The target was a type II toxin-antitoxin system RelE/ParE family toxin from Verrucomicrobiaceae.

Target sequence: MRYRVVITAPADRNFRDHFQWIRDRSVQGADQWRARIIDAVRSLETDPERHALARESAAFPVSIRCLLVGKGRSAFRILFHVAGEEVRILAIRRPAQDLMNPPDAESGF

Starting minibinder: MEEEYLRRLESFDDEDQSKLLEGLEALAEGNEEKARKLEKKFSSSRMREFFEELMEMYRRKNR

Structure prediction before any mutation:
Amino acid sequence: MRYRVVITAPADRNFRDHFQWIRDRSVQGADQWRARIIDAVRSLETDPERHALARESAAFPVSIRCLLVGKGRSAFRILFHVAGEEVRILAIRRPAQDLMNPPDAESGF
Amino acid sequence: MEEEYLRRLESFDDEDQSKLLEGLEALAEGNEEKARKLEKKFSSSRMREFFEELMEMYRRKNR
Repeated sequence: MRYRVVITAPADRNFRDHFQWIRDRSVQGADQWRARIIDAVRSLETDPERHALARESAAFPVSIRCLLVGKGRSAFRILFHVAGEEVRILAIRRPAQDLMNPPDAESGF
Repeated sequence: MEEEYLRRLESFDDEDQSKLLEGLEALAEGNEEKARKLEKKFSSSRMREFFEELMEMYRRKNR
């Protein structure tokens, strides 16, 4: 019915680091990004399994699903696992292709 | 069990998790050569051993 969403320590660290990085460039951009991420995480309280498996999931023993937040190649990936009535947020990752290049606040938020 | 693998993944910092996930993506694509190249860049033997476990499990599952 309604799932309990738990943010893991690594995901919380991802969230805080991304927020600060964006905030150093744009306070308004960071606030908007934060609101969108929080809304997306809360949306997983209902029907979280409607979201497709992440590509990484095929090579992992536990199903990992992905919720995209943002537009196109600038979308952040919320990776999560559903077990019982719980959703565990495993990571909130920048677009994977640019791990060495931080996301631009103007690139689709 | 399977949830232990999630806890082990969660035990790595951001940068190491990113590399592990990238390696898993390469395995899922069937690109074992890329996965091996990524593994050589892992920062610790614990990380490499974990990834080797995941690779072995994936191979058995997909035989």

All structures and binding outcomes described here were computed, and none was tested by experiment.

The first design changed L to N at position 21, in the binder's second helix, where leucine lay against target R93. Predicted binding was greatly diminished, and no reliable complex emerged. A small polar amide probably could not replace leucine's nonpolar bulk. The starting binder remained the parent sequence.

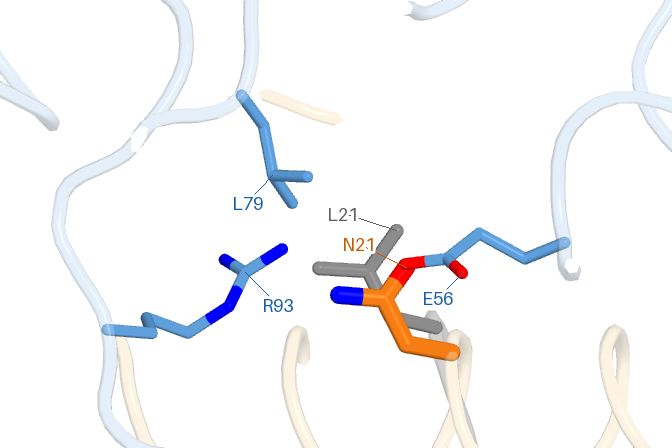
L to N at position 21, with the old side chain in gray, the new in orange, and target E56, L79 and R93 in blue. Dashes in these pictures mark polar contacts in a single prediction; the text counts only contacts that most of the models share.

In the first helix, E to F at position 2 replaced a glutamate that only grazed target P61 and V62. The variant lost to the parent sequence on predicted affinity. It could not be placed with confidence, and such slight original contacts did not explain the loss.

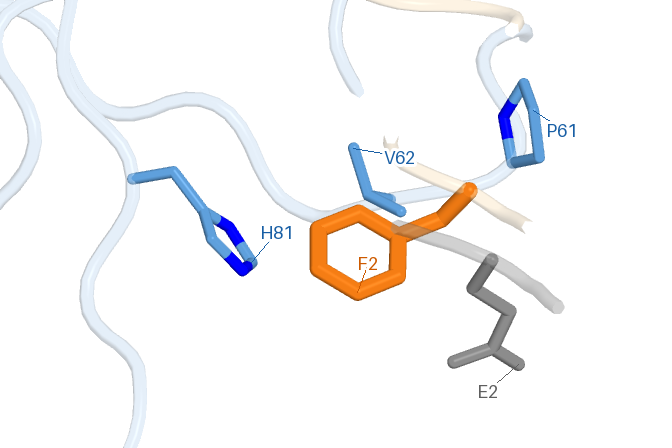
E to F at position 2, with target P61, V62 and H81.

The mutation L to F at position 27 enlarged a side chain resting on target A59. It was expected to weaken the complex. No dependable binding geometry was found, perhaps because the ring was too bulky to lie against the target helix.

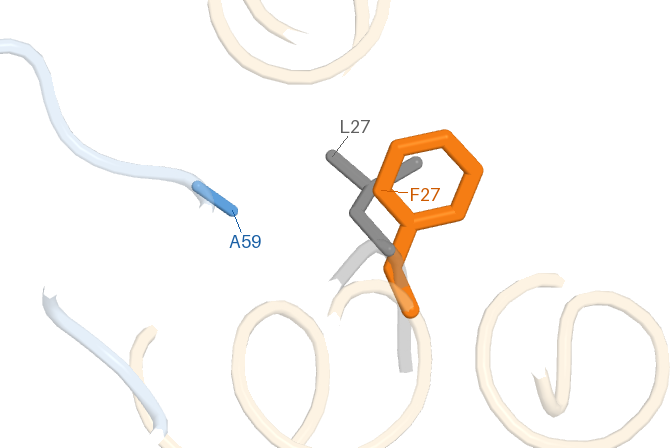
L to F at position 27, with target A59.

A turn away, L to F at position 24 altered a residue nestled against target E56, A59 and F60. This made the binder bind worse in the prediction. Its placement became uncertain, suggesting that the site required a particular shape as well as hydrophobicity.

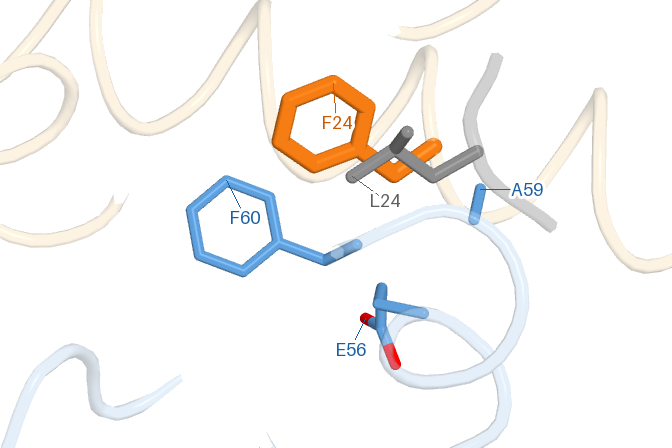
L to F at position 24, with target E56, A59 and F60.

The next design changed L to M at position 6, where leucine met target V62, H81 and L90. It was predicted to outperform the parent sequence and took its place. Methionine kept the same partners. Elsewhere, binder E2 gained hydrogen bonds to the backbone and side chain of target S63, binder D14 reached target A9, and binder L21 left target R93. The flexible, unbranched side chain may have let the first helix settle more favorably.

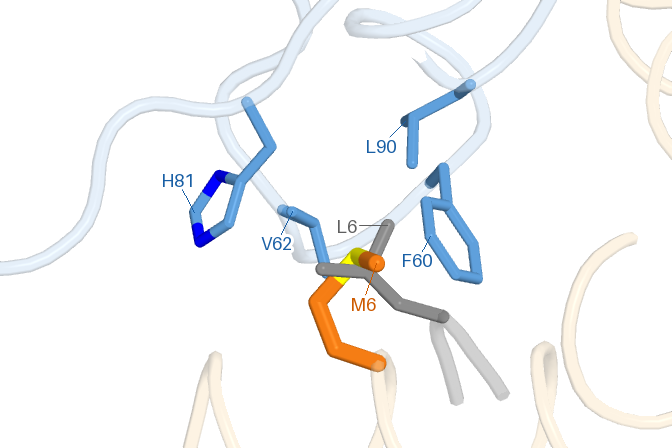
L to M at position 6, with target F60, V62, H81 and L90.

With binder M6 in place, L to F at position 27 again replaced the leucine touching target A59. Computed binding trailed far behind that of the parent sequence. Once more there was no trustworthy complex, consistent with limited room for a ring.

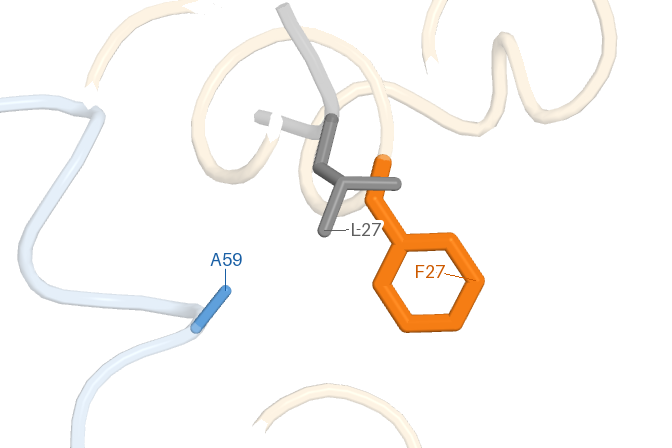
L to F at position 27 in the M6 binder, with target A59.

The mutation E to I at position 25 removed a glutamate that formed salt bridges with target R55, R77 and R93 while lying against the like-charged target E56. Predicted binding fell sharply, and the binder had no well-defined position. The likely cause was a hydrocarbon facing arginines that had lost their countercharge.

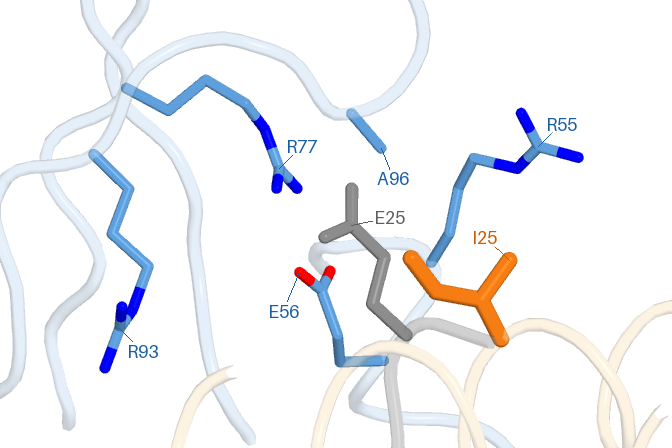
E to I at position 25, with target R55, E56, R77 and R93.

Another design made L to R at position 24, exchanging the leucine that contacted target E56, A59 and F60. It lost heavily to the parent sequence on predicted affinity and yielded no credible arrangement. Any attraction to target E56 was apparently outweighed by the cost of fitting a long, charged side chain into a largely nonpolar site.

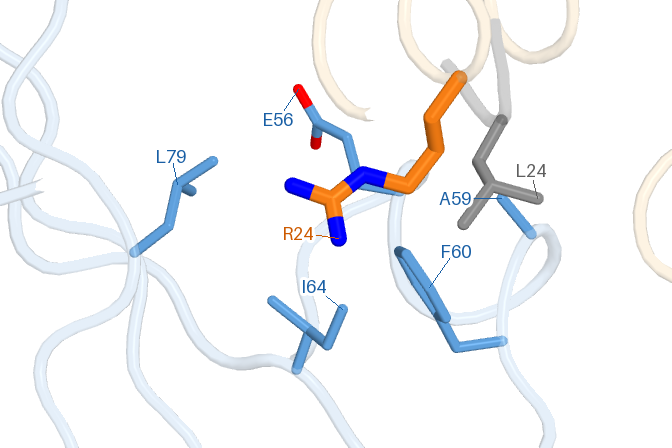
L to R at position 24, with target E56, A59, F60, I64 and L79.

Three mutations came together: L to F at position 9, E to A at position 25 and L to V at position 54. Binder L9 had touched target F60, E25 the target arginines, and L54 target F60 and P61. The combination was expected to weaken the complex. Binder F9 and V54 kept those partners, but A25 retained only target E56, and binder Y5 lost target F60. The missing salt bridges were a plausible cause, though this design could not separate the three effects.

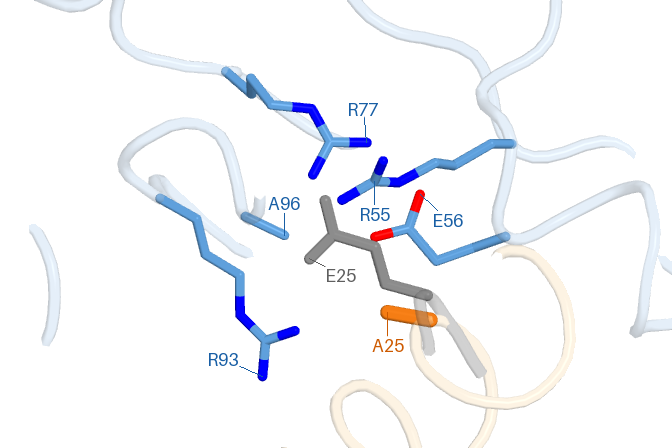
E to A at position 25 in the triple mutant, with target R55, E56, R77 and R93.

E to A at position 25 was then made alone, deleting the carboxylate that paired with the target arginines. The binder was predicted to bind worse. Alanine touched target R55 and E56, binder D14 shifted from target A9 to a salt bridge with target R13, and binder E2 lost its hydrogen bonds to target S63. Removing the charge seemed sufficient to do harm, and isoleucine's branched bulk may have added to the earlier penalty.

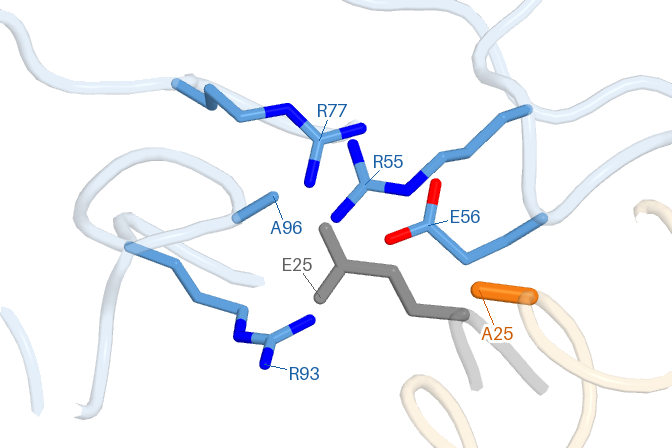
E to A at position 25 alone, with target R55, E56, R77 and R93.

The mutation S to Q at position 18 lengthened a residue that scarcely reached target P10 and N14. This binder outperformed the parent sequence in the prediction and was carried forward. Glutamine formed a hydrogen bond with target N14, probably by spanning a gap too wide for serine.

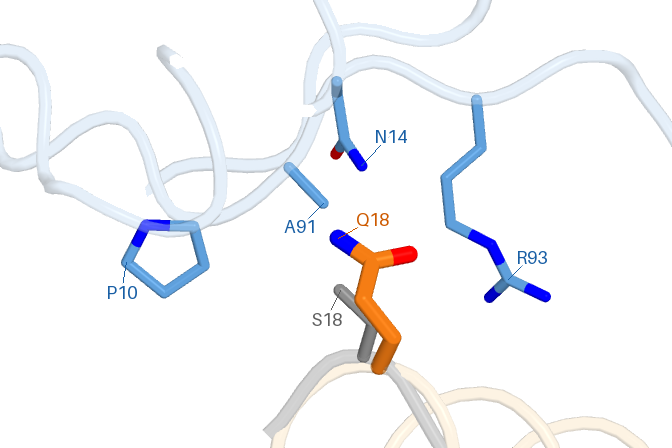
S to Q at position 18, with target P10, N14, A91 and R93.

The following design combined E to D at position 25, L to I at position 27 and E to D at position 29. The old residues had engaged the target's arginine cluster, A59 and R55, respectively. Modelled binding resembled that of the parent sequence, which was retained. Both aspartates paired with target R55 and isoleucine met target A59, although binder D25 no longer bridged to target R77 or R93. Conserving charge and nonpolar character may have been enough in this combination.

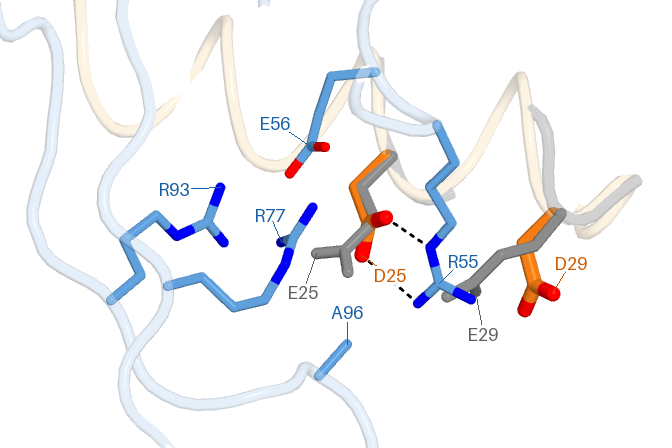
E to D at positions 25 and 29, with target R55, E56, R77 and R93.

E to L at position 10 replaced the binder's salt-bridge partner for target R88. Predicted binding was greatly diminished. Leucine leaned on target L90 and binder M6 reached target F60, while binder E2 lost its hydrogen bonds to target S63 and binder Y5 left target F60. The added nonpolar contact apparently could not repay these losses and the broken ion pair.

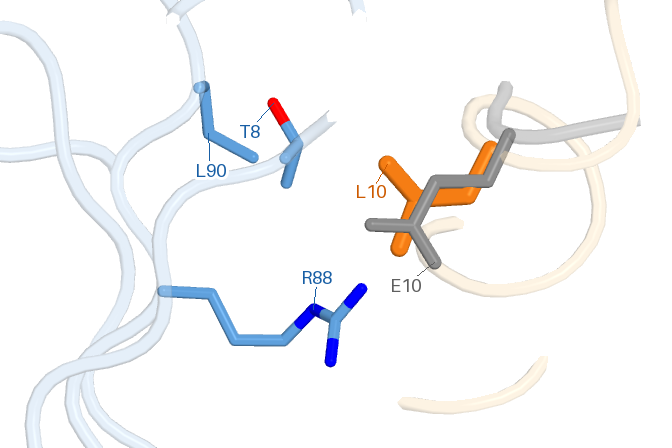
E to L at position 10, with target T8, R88 and L90.

Next came Y to F at position 5, D to G at position 14 and Q to Y at position 18. Binder Y5 had lain on target F60 and P61, and D14 on target A9 and P10, while Q18 had bonded to target N14. The variant lost to the parent sequence on predicted affinity. The binder shifted: its F5 kept only target P61, its G14 made little contact, and its Y18 traded the hydrogen bond for contact with target P10 and A91. Lost polar interactions may have contributed, but no single mutation could be blamed.

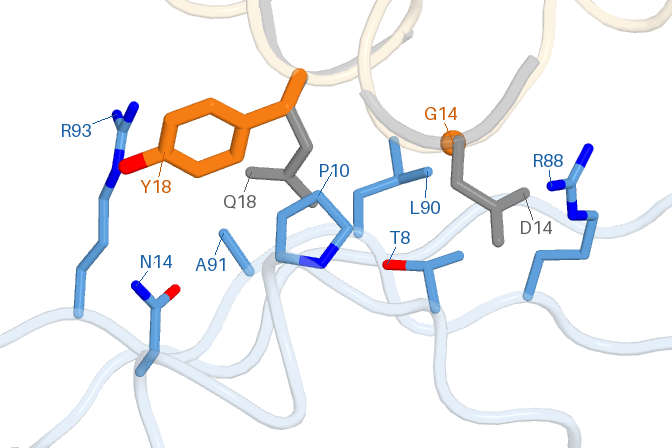
Q to Y at position 18 and D to G at position 14, with the old binder overlaid on the new pose near target P10, N14, R88 and A91.

A further design joined M to S at position 6, E to Q at position 10 and Q to T at position 18. Methionine had covered target V62, H81 and L90, glutamate had paired with target R88, and glutamine had bonded to target N14. The set was expected to weaken the complex severely. The binder moved, its S6 hydrogen-bonding to the backbone of target S63, its Q10 bonding to target H81, and its T18 touching target P10. These contacts presumably could not replace a hydrophobic anchor and a salt bridge lost together.

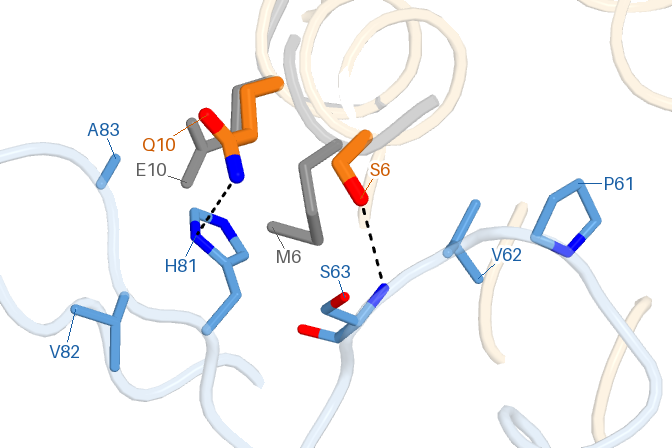
M to S at position 6 and E to Q at position 10, with the old binder overlaid on the new pose near target V62, S63 and H81.

D to A at position 14, A to G at position 28 and E to S at position 29 all fell in the second helix. Aspartate had touched target A9 and P10, while alanine lay against target R55 and glutamate formed a salt bridge with it. The binder was predicted to bind better and became the parent sequence. Its A14 kept target P10, its G28 made little contact, and its S29 hydrogen-bonded to target R55. Alanine may have relieved the repulsion from target D17 suggested by the starting complex, though its contribution was not isolated.

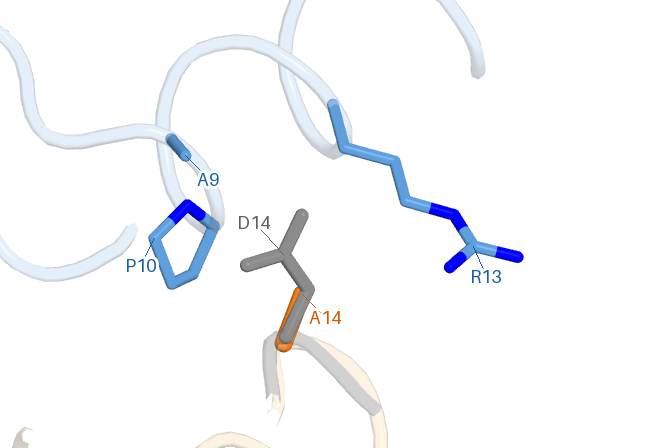
D to A at position 14, with target A9, P10 and R13.

On its own, Y to F at position 5 removed the hydroxyl from a ring lying on target F60 and P61. Computed binding trailed that of the parent sequence by a wide margin. The ring kept both partners and some packing was gained elsewhere, but binder E2 and E3 lost their hydrogen bonds to target S63 and H81, respectively. The hydroxyl may have helped seat the first helix, although the local contacts did not show how.

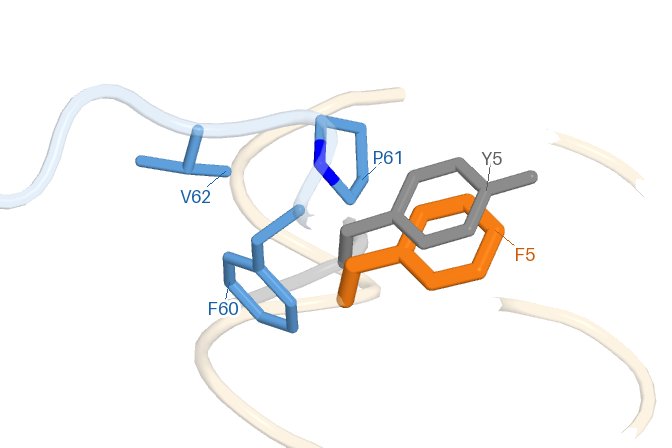
Y to F at position 5, with target F60, P61 and V62.

The best design, predicted to bind far better than the start, carried M6, A14, Q18, G28 and S29: MEEEYMRRLESFDAEDQQKLLEGLEALGSGNEEKARKLEKKFSSSRMREFFEELMEMYRRKNR

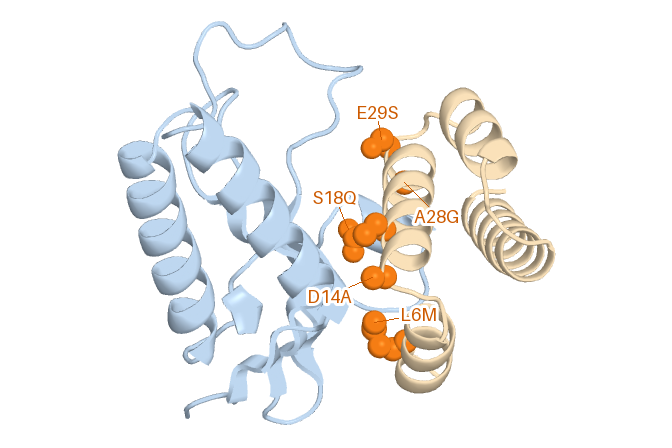
The final complex, with the target in pale blue, the binder in pale orange and the side chains that differ from the start as orange spheres.

The predictions favored a nonpolar binder face over target A58 to V62, built from Y5, M6, L9, L24, L27, F50, L54, M57 and Y58. They preferred tyrosine at binder position 5, methionine at 6, leucine at 21 and 24, and an aliphatic side chain at 27. Around that face, they favored glutamate at 10 for target R88, an acid at 25 for the arginine cluster, glutamate at 2 for target S63, and glutamine at 18 near target N14. Small neutral residues at 14, 28 and 29 were favored as a set. The changes to avoid were phenylalanine at 2, 5, 24 or 27, a polar or charged replacement for leucine at 21 or 24, and loss of the negative charge at 10 or 25.